Point mutations in a minibinder against a Eubacteriales mRNA interferase

The target was an mRNA interferase from Eubacteriales, and the starting design was a helical minibinder of 69 residues. All structures and binding effects described here were computed, and only experiments could confirm them.

Target sequence: MTTFNKYDVIFGEFPDNDGSIQSGYRPGIVIQNNIGNKYSPTLIVMPLTSRLKNLEQATHLFIKHSKENGLKRDSILLAEQISTINKEKAKKIGHIEDRMLQKDIFKCFIYSAAYGERDADLKELKMS

Starting binder sequence: SKILEEVRELAKEIGYEKSSFYRFVAEEIRSGKYSNSELIKMYEEMYPYGEDKVKKFLEKLIEILKKYA

Computed backbone of the complex, before any changes:
Amino acid sequence: MTTFNKYDVIFGEFPDNDGSIQSGYRPGIVIQNNIGNKYSPTLIVMPLTSRLKNLEQATHLFIKHSKENGLKRDSILLAEQISTINKEKAKKIGHIEDRMLQKDIFKCFIYSAAYGERDADLKELKMS
Amino acid sequence: SKILEEVRELAKEIGYEKSSFYRFVAEEIRSGKYSNSELIKMYEEMYPYGEDKVKKFLEKLIEILKKYA
Repeated sequence: MTTFNKYDVIFGEFPDNDGSIQSGYRPGIVIQNNIGNKYSPTLIVMPLTSRLKNLEQATHLFIKHSKENGLKRDSILLAEQISTINKEKAKKIGHIEDRMLQKDIFKCFIYSAAYGERDADLKELKMS
Repeated sequence: SKILEEVRELAKEIGYEKSSFYRFVAEEIRSGKYSNSELIKMYEEMYPYGEDKVKKFLEKLIEILKKYA
């Protein structure tokens, strides 16, 4: 039984959203918390692409391929394209080990939803 | 360093000065882990996967590295 953890790099089937570029069988990064990773039949993931473009976007993050993360090519994380995928069809290929990179991934994920939220609301949720 | 200064100006011109990609490139150069010729080869291998501004950035980045090789 494959165990998934937050910041795992996985290969899985992403749903078609409006074009085939970010859909299909491709790598992604798990952003779901580990309670969800243990008990849910699905994973919350963000896709990776080896097409290197739009790196000025705040929700896009450059990921250098490495032995540890299992990627074969340098990739861009598309944090705004958050998806739920079937856990049974996902395969762990690596993990993001660098703590600073994990923080960058999390910031991209949060920015995708939290930009423009009032500071008071964010402080009430203790997200500082 | 003159290389890092020129790369920073390139990043400003392209609009990458705050991007994770510029941070990655700057650290690779600053670390001294790779020679200029090794860096050139690495970025030449990346170039076919680059599009638009990334391709332009890589072209000029390689030119800078060759200038100081």

The starting design lay against a target loop running through Arg51, Leu52, Lys53, Leu55 and Glu56, and against a nearby strand bearing Leu61 and Phe62. Binder Tyr16, in the loop before helix 2, rested on target Leu55 and Glu56. Within helix 2, Ser20 touched target Leu61 and hydrogen-bonded to the backbone of target Phe62, Phe21 packed against target Leu55 and Phe62, and Phe24 met target Phe62 and Lys64.

From helix 3 of the binder, Met46 reached target Leu52 and Phe62, while Tyr49 lay against target Leu52 and Arg73 and hydrogen-bonded to that arginine. In the next loop, binder Glu51 formed a salt bridge with target Arg51 and leaned on target Lys53. Both Tyr49 and Glu51 made backbone-to-backbone hydrogen bonds with target Leu52. Binder Val54, in helix 4, sat against target Leu52 and Leu55.

Each mutant was made from the best design so far, called the template, and was compared with it. Mutations always refer to binder positions.

1. Carrying V54I, the binder was predicted to bind worse than the template. Val54 in helix 4 had packed against target Leu52 and Leu55, but the isoleucine mutant could not be placed on the target with confidence, so its contacts were uncertain. Isoleucine is just as hydrophobic as valine and only one carbon larger, which suggests that the two leucines left little spare room. The starting design remained the template.

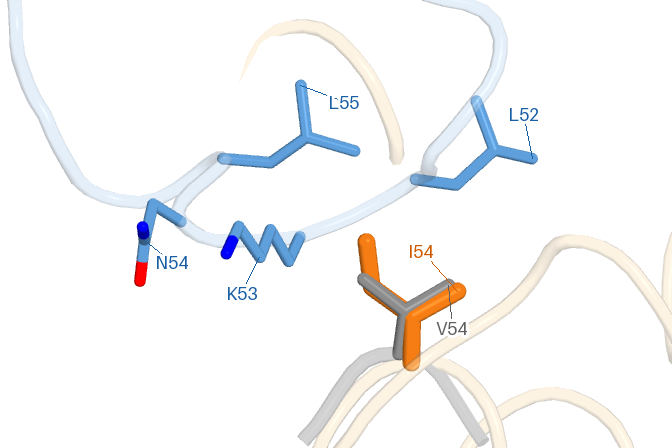
The V54I mutation beside target Leu52, Lys53, Asn54 and Leu55, with the old side chain in gray, the new one in orange and target residues in blue. Throughout, dashed lines are the polar contacts of just the one model drawn; the text follows the consensus of the predictions, so the two can differ.

2. With G50A, the binder was expected to attach to the target more firmly. Gly50, in the loop between helices 3 and 4, had only grazed target Leu52, and alanine did the same, so no new contact accounted for the gain. Alanine allows fewer backbone conformations than glycine while adding very little bulk. It may have steadied the stretch between binder Tyr49 and Glu51, both of which hydrogen-bonded to the backbone of target Leu52. This mutant became the template.

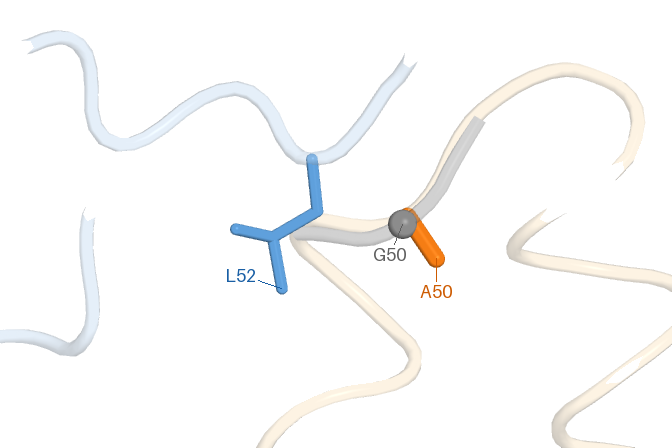
The G50A mutation next to target Leu52.

3. The modelled affinity of the E45D mutant was about the same as that of the template. Glu45 in helix 3 had no persistent contact with the target, and neither did aspartate. The mutation kept the negative charge and shortened a side chain on which the interface apparently did not depend. It was not carried forward.

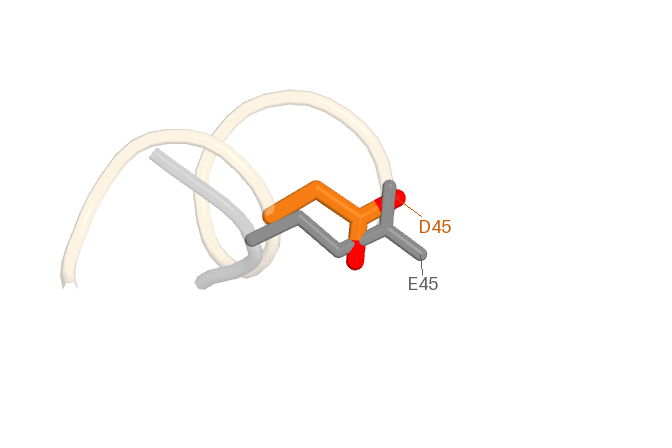
The E45D mutation, with no target residue near enough to be drawn.

4. The Y68H mutant was predicted to bind on par with the template. Position 68 lay in helix 4, near the end of the binder chain, where neither tyrosine nor the smaller, more polar histidine engaged the target steadily. With no interaction to lose and none gained, the choice of ring seemed to matter little. The template kept Tyr68.

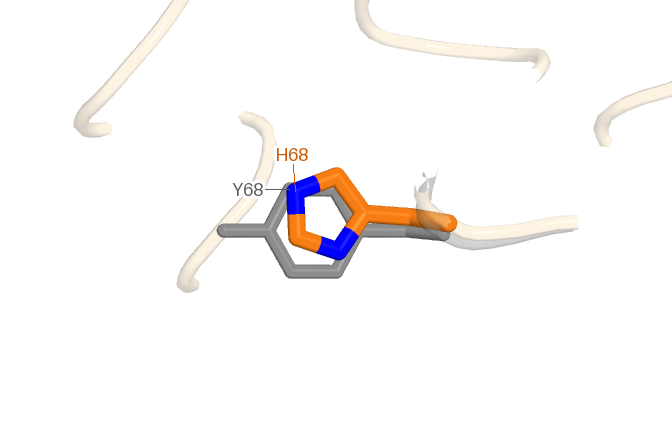
The Y68H mutation, with no target residue within drawing range.

5. For the S20P mutant, the computed result was far weaker binding. Ser20 in helix 2 had packed against target Leu61 and hydrogen-bonded to the backbone of target Phe62. Proline lost that bond and only brushed target Leu55, His60 and Leu61. It has neither a hydroxyl nor a backbone NH to donate a hydrogen bond, and its ring constrains the chain. The mutation probably removed an anchor on the target strand and may also have shifted the helix bearing binder Phe21 and Phe24. Ser20 stayed.

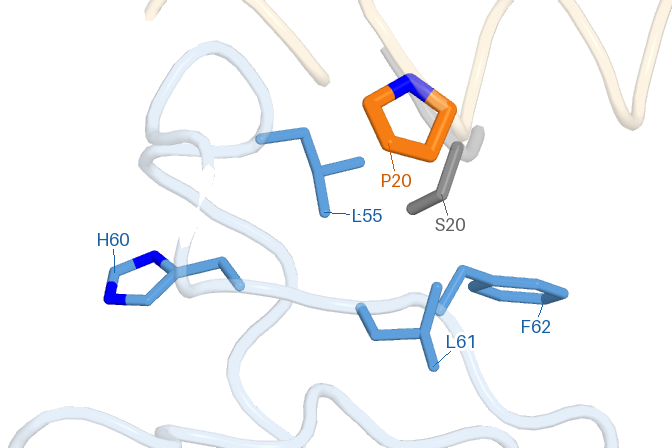
The S20P mutation with target Leu55, His60, Leu61 and Phe62.

6. Carrying Y34K, the binder was predicted to bind better than the template. Neither tyrosine nor lysine at this position, in the loop between helices 2 and 3, made steady contact with the target. Elsewhere, however, binder Met42 and Met46 began to pack against target Lys64, whose long hydrocarbon stem can suit a nonpolar partner. Replacing the aromatic ring may have let helix 3 settle differently, an indirect effect that the contacts suggested but did not establish. The new template carried G50A and Y34K.

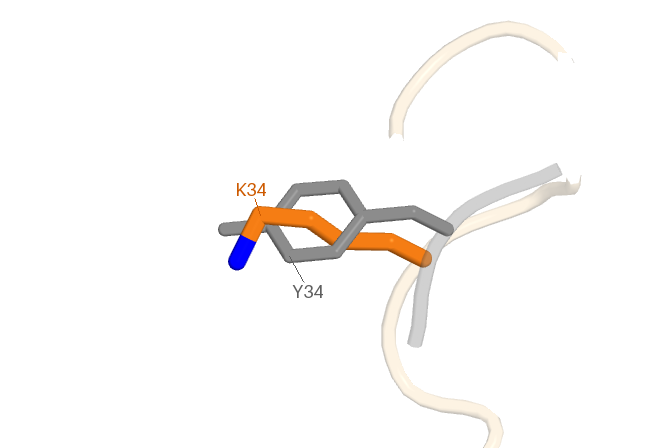
The Y34K mutation, too far from the target for any of its residues to be drawn.

7. With A50W, the binder was expected to attach far less firmly. Ala50 had made only glancing contact with target Leu52, and the tryptophan mutant yielded no reliable bound arrangement. The likeliest reading was that the large indole ring could not fit where the binder loop ran close to the target backbone. A light contact did not necessarily mean there was a cavity to fill. The template kept alanine.

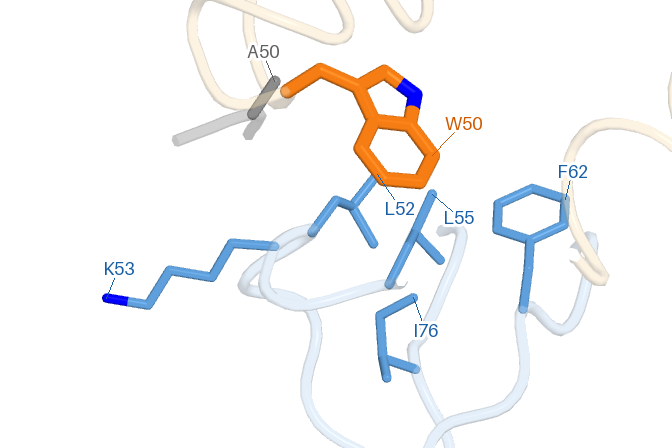
The A50W mutation with target Leu52, Lys53, Leu55, Phe62 and Ile76.

8. The predicted affinity of the E27N mutant was essentially that of the template. Position 27 in helix 2 had no lasting contact with the target as either glutamate or asparagine, so removing the charge broke no interaction across the interface. A hydrogen bond involving backbone appeared elsewhere, between binder Glu45 and target Arg73, but brought no evident advantage. The mutation was set aside.

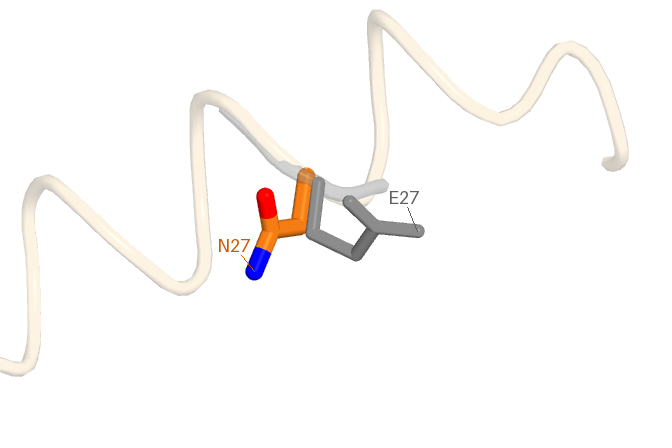
The E27N mutation, with no target residue close enough to be shown.

9. The E6D mutant was expected to show binding comparable to that of the template. Glu6 sat in helix 1 and made no steady contact with the target, nor did its replacement. Aspartate is generally less favorable in a helix than glutamate, but any such cost did not show in the comparison. The template was unchanged.

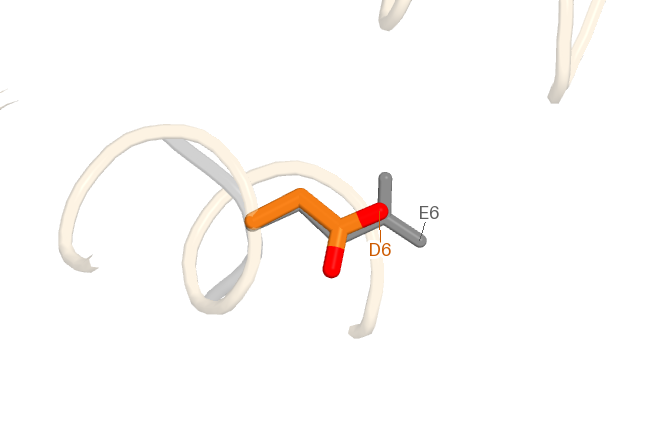
The E6D mutation, with no target residue near enough to appear.

10. For the G15E mutant, the prediction was weaker binding. Gly15, in the loop after helix 1, had only skimmed target Glu56, and so did the new glutamate, leaving no clear explanation in the contacts. A negative charge near the acidic target residue may have been unfavorable. Alternatively, the loop may have needed a backbone shape that glycine adopts easily in order to position binder Tyr16. Gly15 was retained.

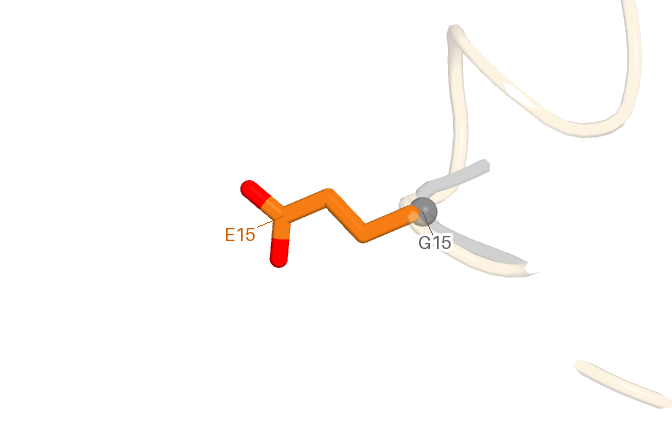
The G15E mutation, shown without target residues because none was within drawing range.

11. Carrying E51M, the binder was predicted to bind far worse than the template. Binder Glu51, in the loop before helix 4, had formed a salt bridge with target Arg51. Methionine kept the backbone hydrogen bond to target Leu52 and packed against target Arg51 and Lys53, but had no charge with which to pair. Nonpolar contact was apparently a poor substitute for a carboxylate beside these basic residues. The mutation was dropped.

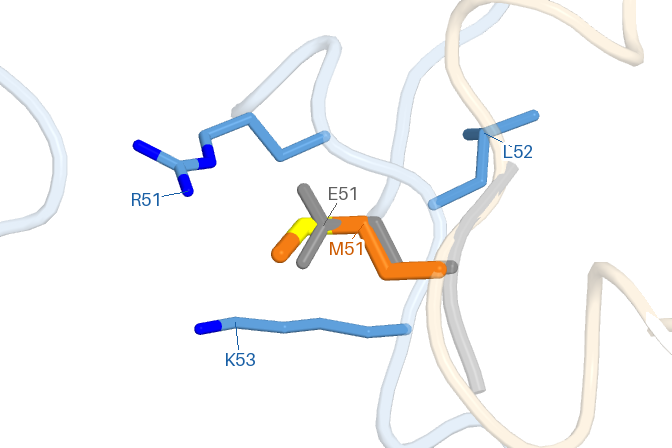
The E51M mutation beside target Arg51, Leu52 and Lys53.

12. With R23Y, the binder was expected to hold the target less firmly. In the template, Arg23 in helix 2 reached Asp104, on a target helix, and formed a salt bridge not seen in the starting design. Tyrosine made no steady contact with the target. Its neutral ring could not supply the long, flexible, positively charged arm of arginine, and losing the ion pair probably explained the decline. The template kept Arg23.

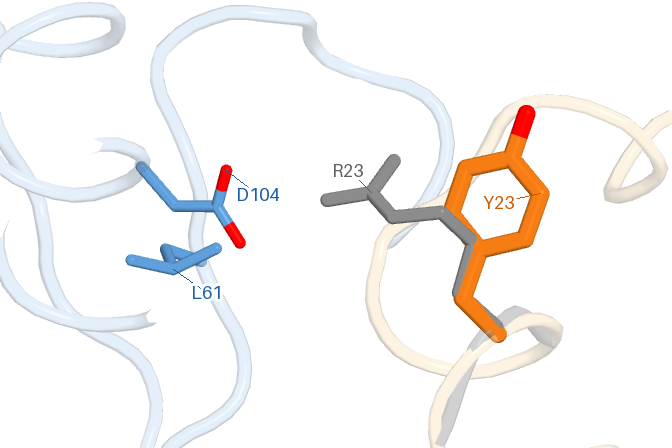
The R23Y mutation with target Leu61 and Asp104.

13. The modelled affinity of the I14F mutant was higher than that of the template. Neither isoleucine nor phenylalanine at this position in helix 1 touched the target consistently, yet contacts shifted elsewhere. Binder Met46 moved onto target Leu52 and away from target Phe62 and Asp74, while binder Tyr49 stopped packing against target Leu52. The larger ring may have altered how the binder's helices fitted together, although this mix of gained and lost contacts did not by itself explain the improvement. I14F joined G50A and Y34K in the template.

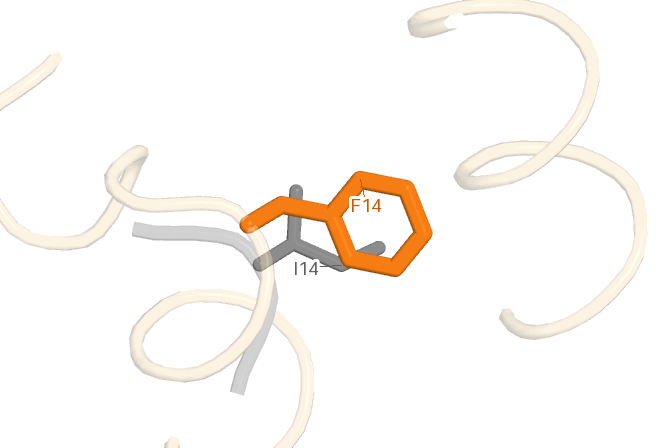
The I14F mutation, with no target residue close enough to be drawn.

14. The Y49F mutant was predicted to bind about as well as the template. Removing the hydroxyl from this helix 3 residue cost the hydrogen bond to target Arg73. Phenylalanine still lay against that arginine and preserved the backbone hydrogen bond to target Leu52. The ring and backbone therefore seemed to do the useful work, perhaps because a hydrogen bond at the surface offers little over one to water. With no gain, the template kept Tyr49.

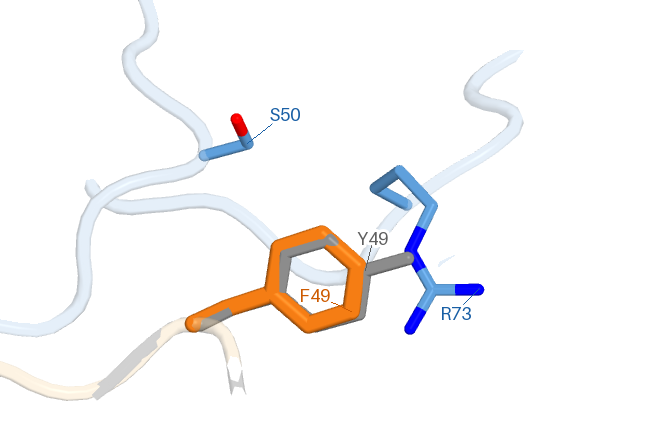
The Y49F mutation near target Ser50 and Arg73.

15. For the E17L mutant, computed binding was about unchanged. Position 17, in the loop before helix 2, made no stable contact with the target as glutamate or as leucine, so the added hydrophobic surface found no partner there. Nearby binder Ser19 came to rest against target Leu55, without apparent benefit. The mutation was not kept.

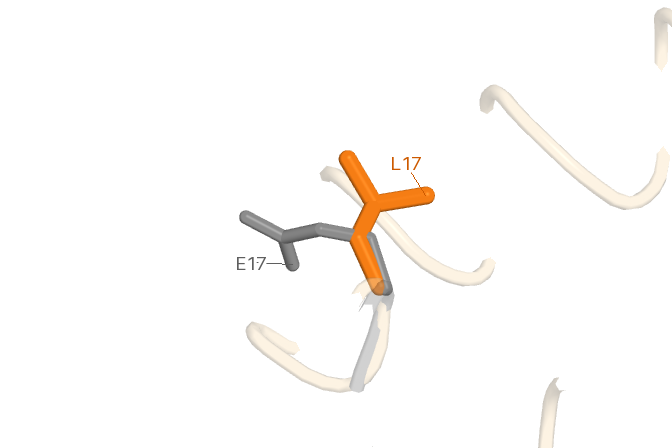
The E17L mutation, with no target residue in drawing range.

16. Carrying E51R, the binder was predicted to bind far worse than the template. The salt bridge from this loop position to target Arg51 gave way to a close approach of like charges. The new arginine kept the backbone hydrogen bond to target Leu52 and packed against target Arg51 and Lys53. Binder Ser19 and Val54 also gained contacts, with target Leu55 and Lys53 respectively, but these did not compensate. Together with E51M, the result pointed to the negative charge as the important feature, since both a neutral and a positive replacement fared badly. Glu51 remained.

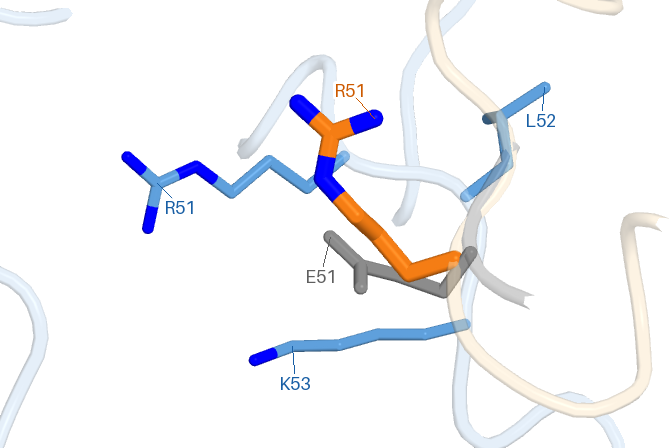
The E51R mutation alongside target Arg51, Leu52 and Lys53.

17. With E6D, now made on the template containing I14F, the binder was expected to attach with about equal firmness. As before, neither acidic residue at this helix 1 position held a contact with the target. The change further along the same helix had evidently not made the site sensitive to side-chain length. The template kept Glu6.

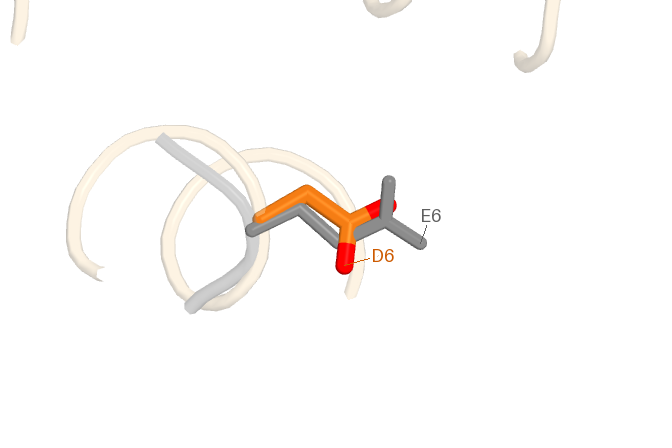
The E6D mutation, again with no target residue near enough to be drawn.

18. The predicted affinity of the A50V mutant was far lower than that of the template. Valine packed against target Leu52, which alanine at this loop position had merely grazed, but binder Met46 and Val54 both lost their hold on that leucine. The branched side chain seemed to win its own contact by crowding out its neighbors. Taken with the glycine and tryptophan results, this suggested a site that benefited from a methyl group and had room for little more. Ala50 stayed.

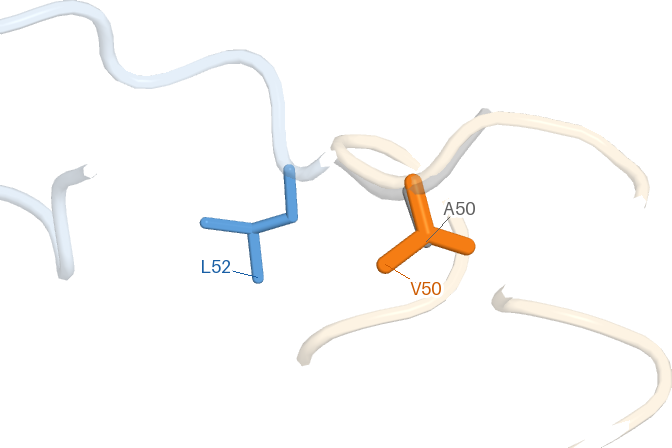
The A50V mutation next to target Leu52.

The best design overall was the I14F mutant, which combined I14F, Y34K and G50A. It was predicted to bind far better than the starting design, and its interface was modelled with confidence. None of the three new side chains made more than a light contact with the target, so their benefits were probably indirect.

Final binder sequence: SKILEEVRELAKEFGYEKSSFYRFVAEEIRSGKKSNSELIKMYEEMYPYAEDKVKKFLEKLIEILKKYA

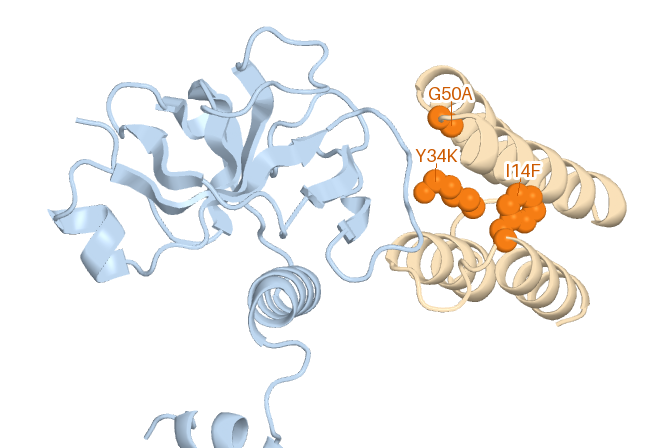
The whole final complex, with the target in pale blue, the binder in pale orange and the side chains that differ from the start as orange spheres.

For this target, the predictions favored a close hydrophobic fit around its Leu52, Leu55 and Phe62. Binder Val54 and Met46 supplied nonpolar packing on the leucine loop, while the aromatic Tyr16, Phe21 and Phe24 covered the surface from target Leu55 and Glu56 across to Phe62 and Lys64. Of these positions only 54 was varied, and valine was preferred to isoleucine. Around that patch, the favored binder residues were an acid at 51 for target Arg51, an arginine at 23 for target Asp104, a hydrogen-bonding serine at 20 for the backbone of target Phe62, and either tyrosine or phenylalanine at 49 against target Arg73. Binder positions 49 and 51 also provided backbone hydrogen bonds to target Leu52.

Supporting that interface, the predictions favored alanine at binder position 50, glycine at 15, phenylalanine at 14 and lysine at 34, and were indifferent to the mutations tried at 6, 17, 27, 45 and 68. They argued against extra bulk at 50 or 54, proline at 20, glutamate at 15, and giving up the charges that paired with target Arg51 and Asp104.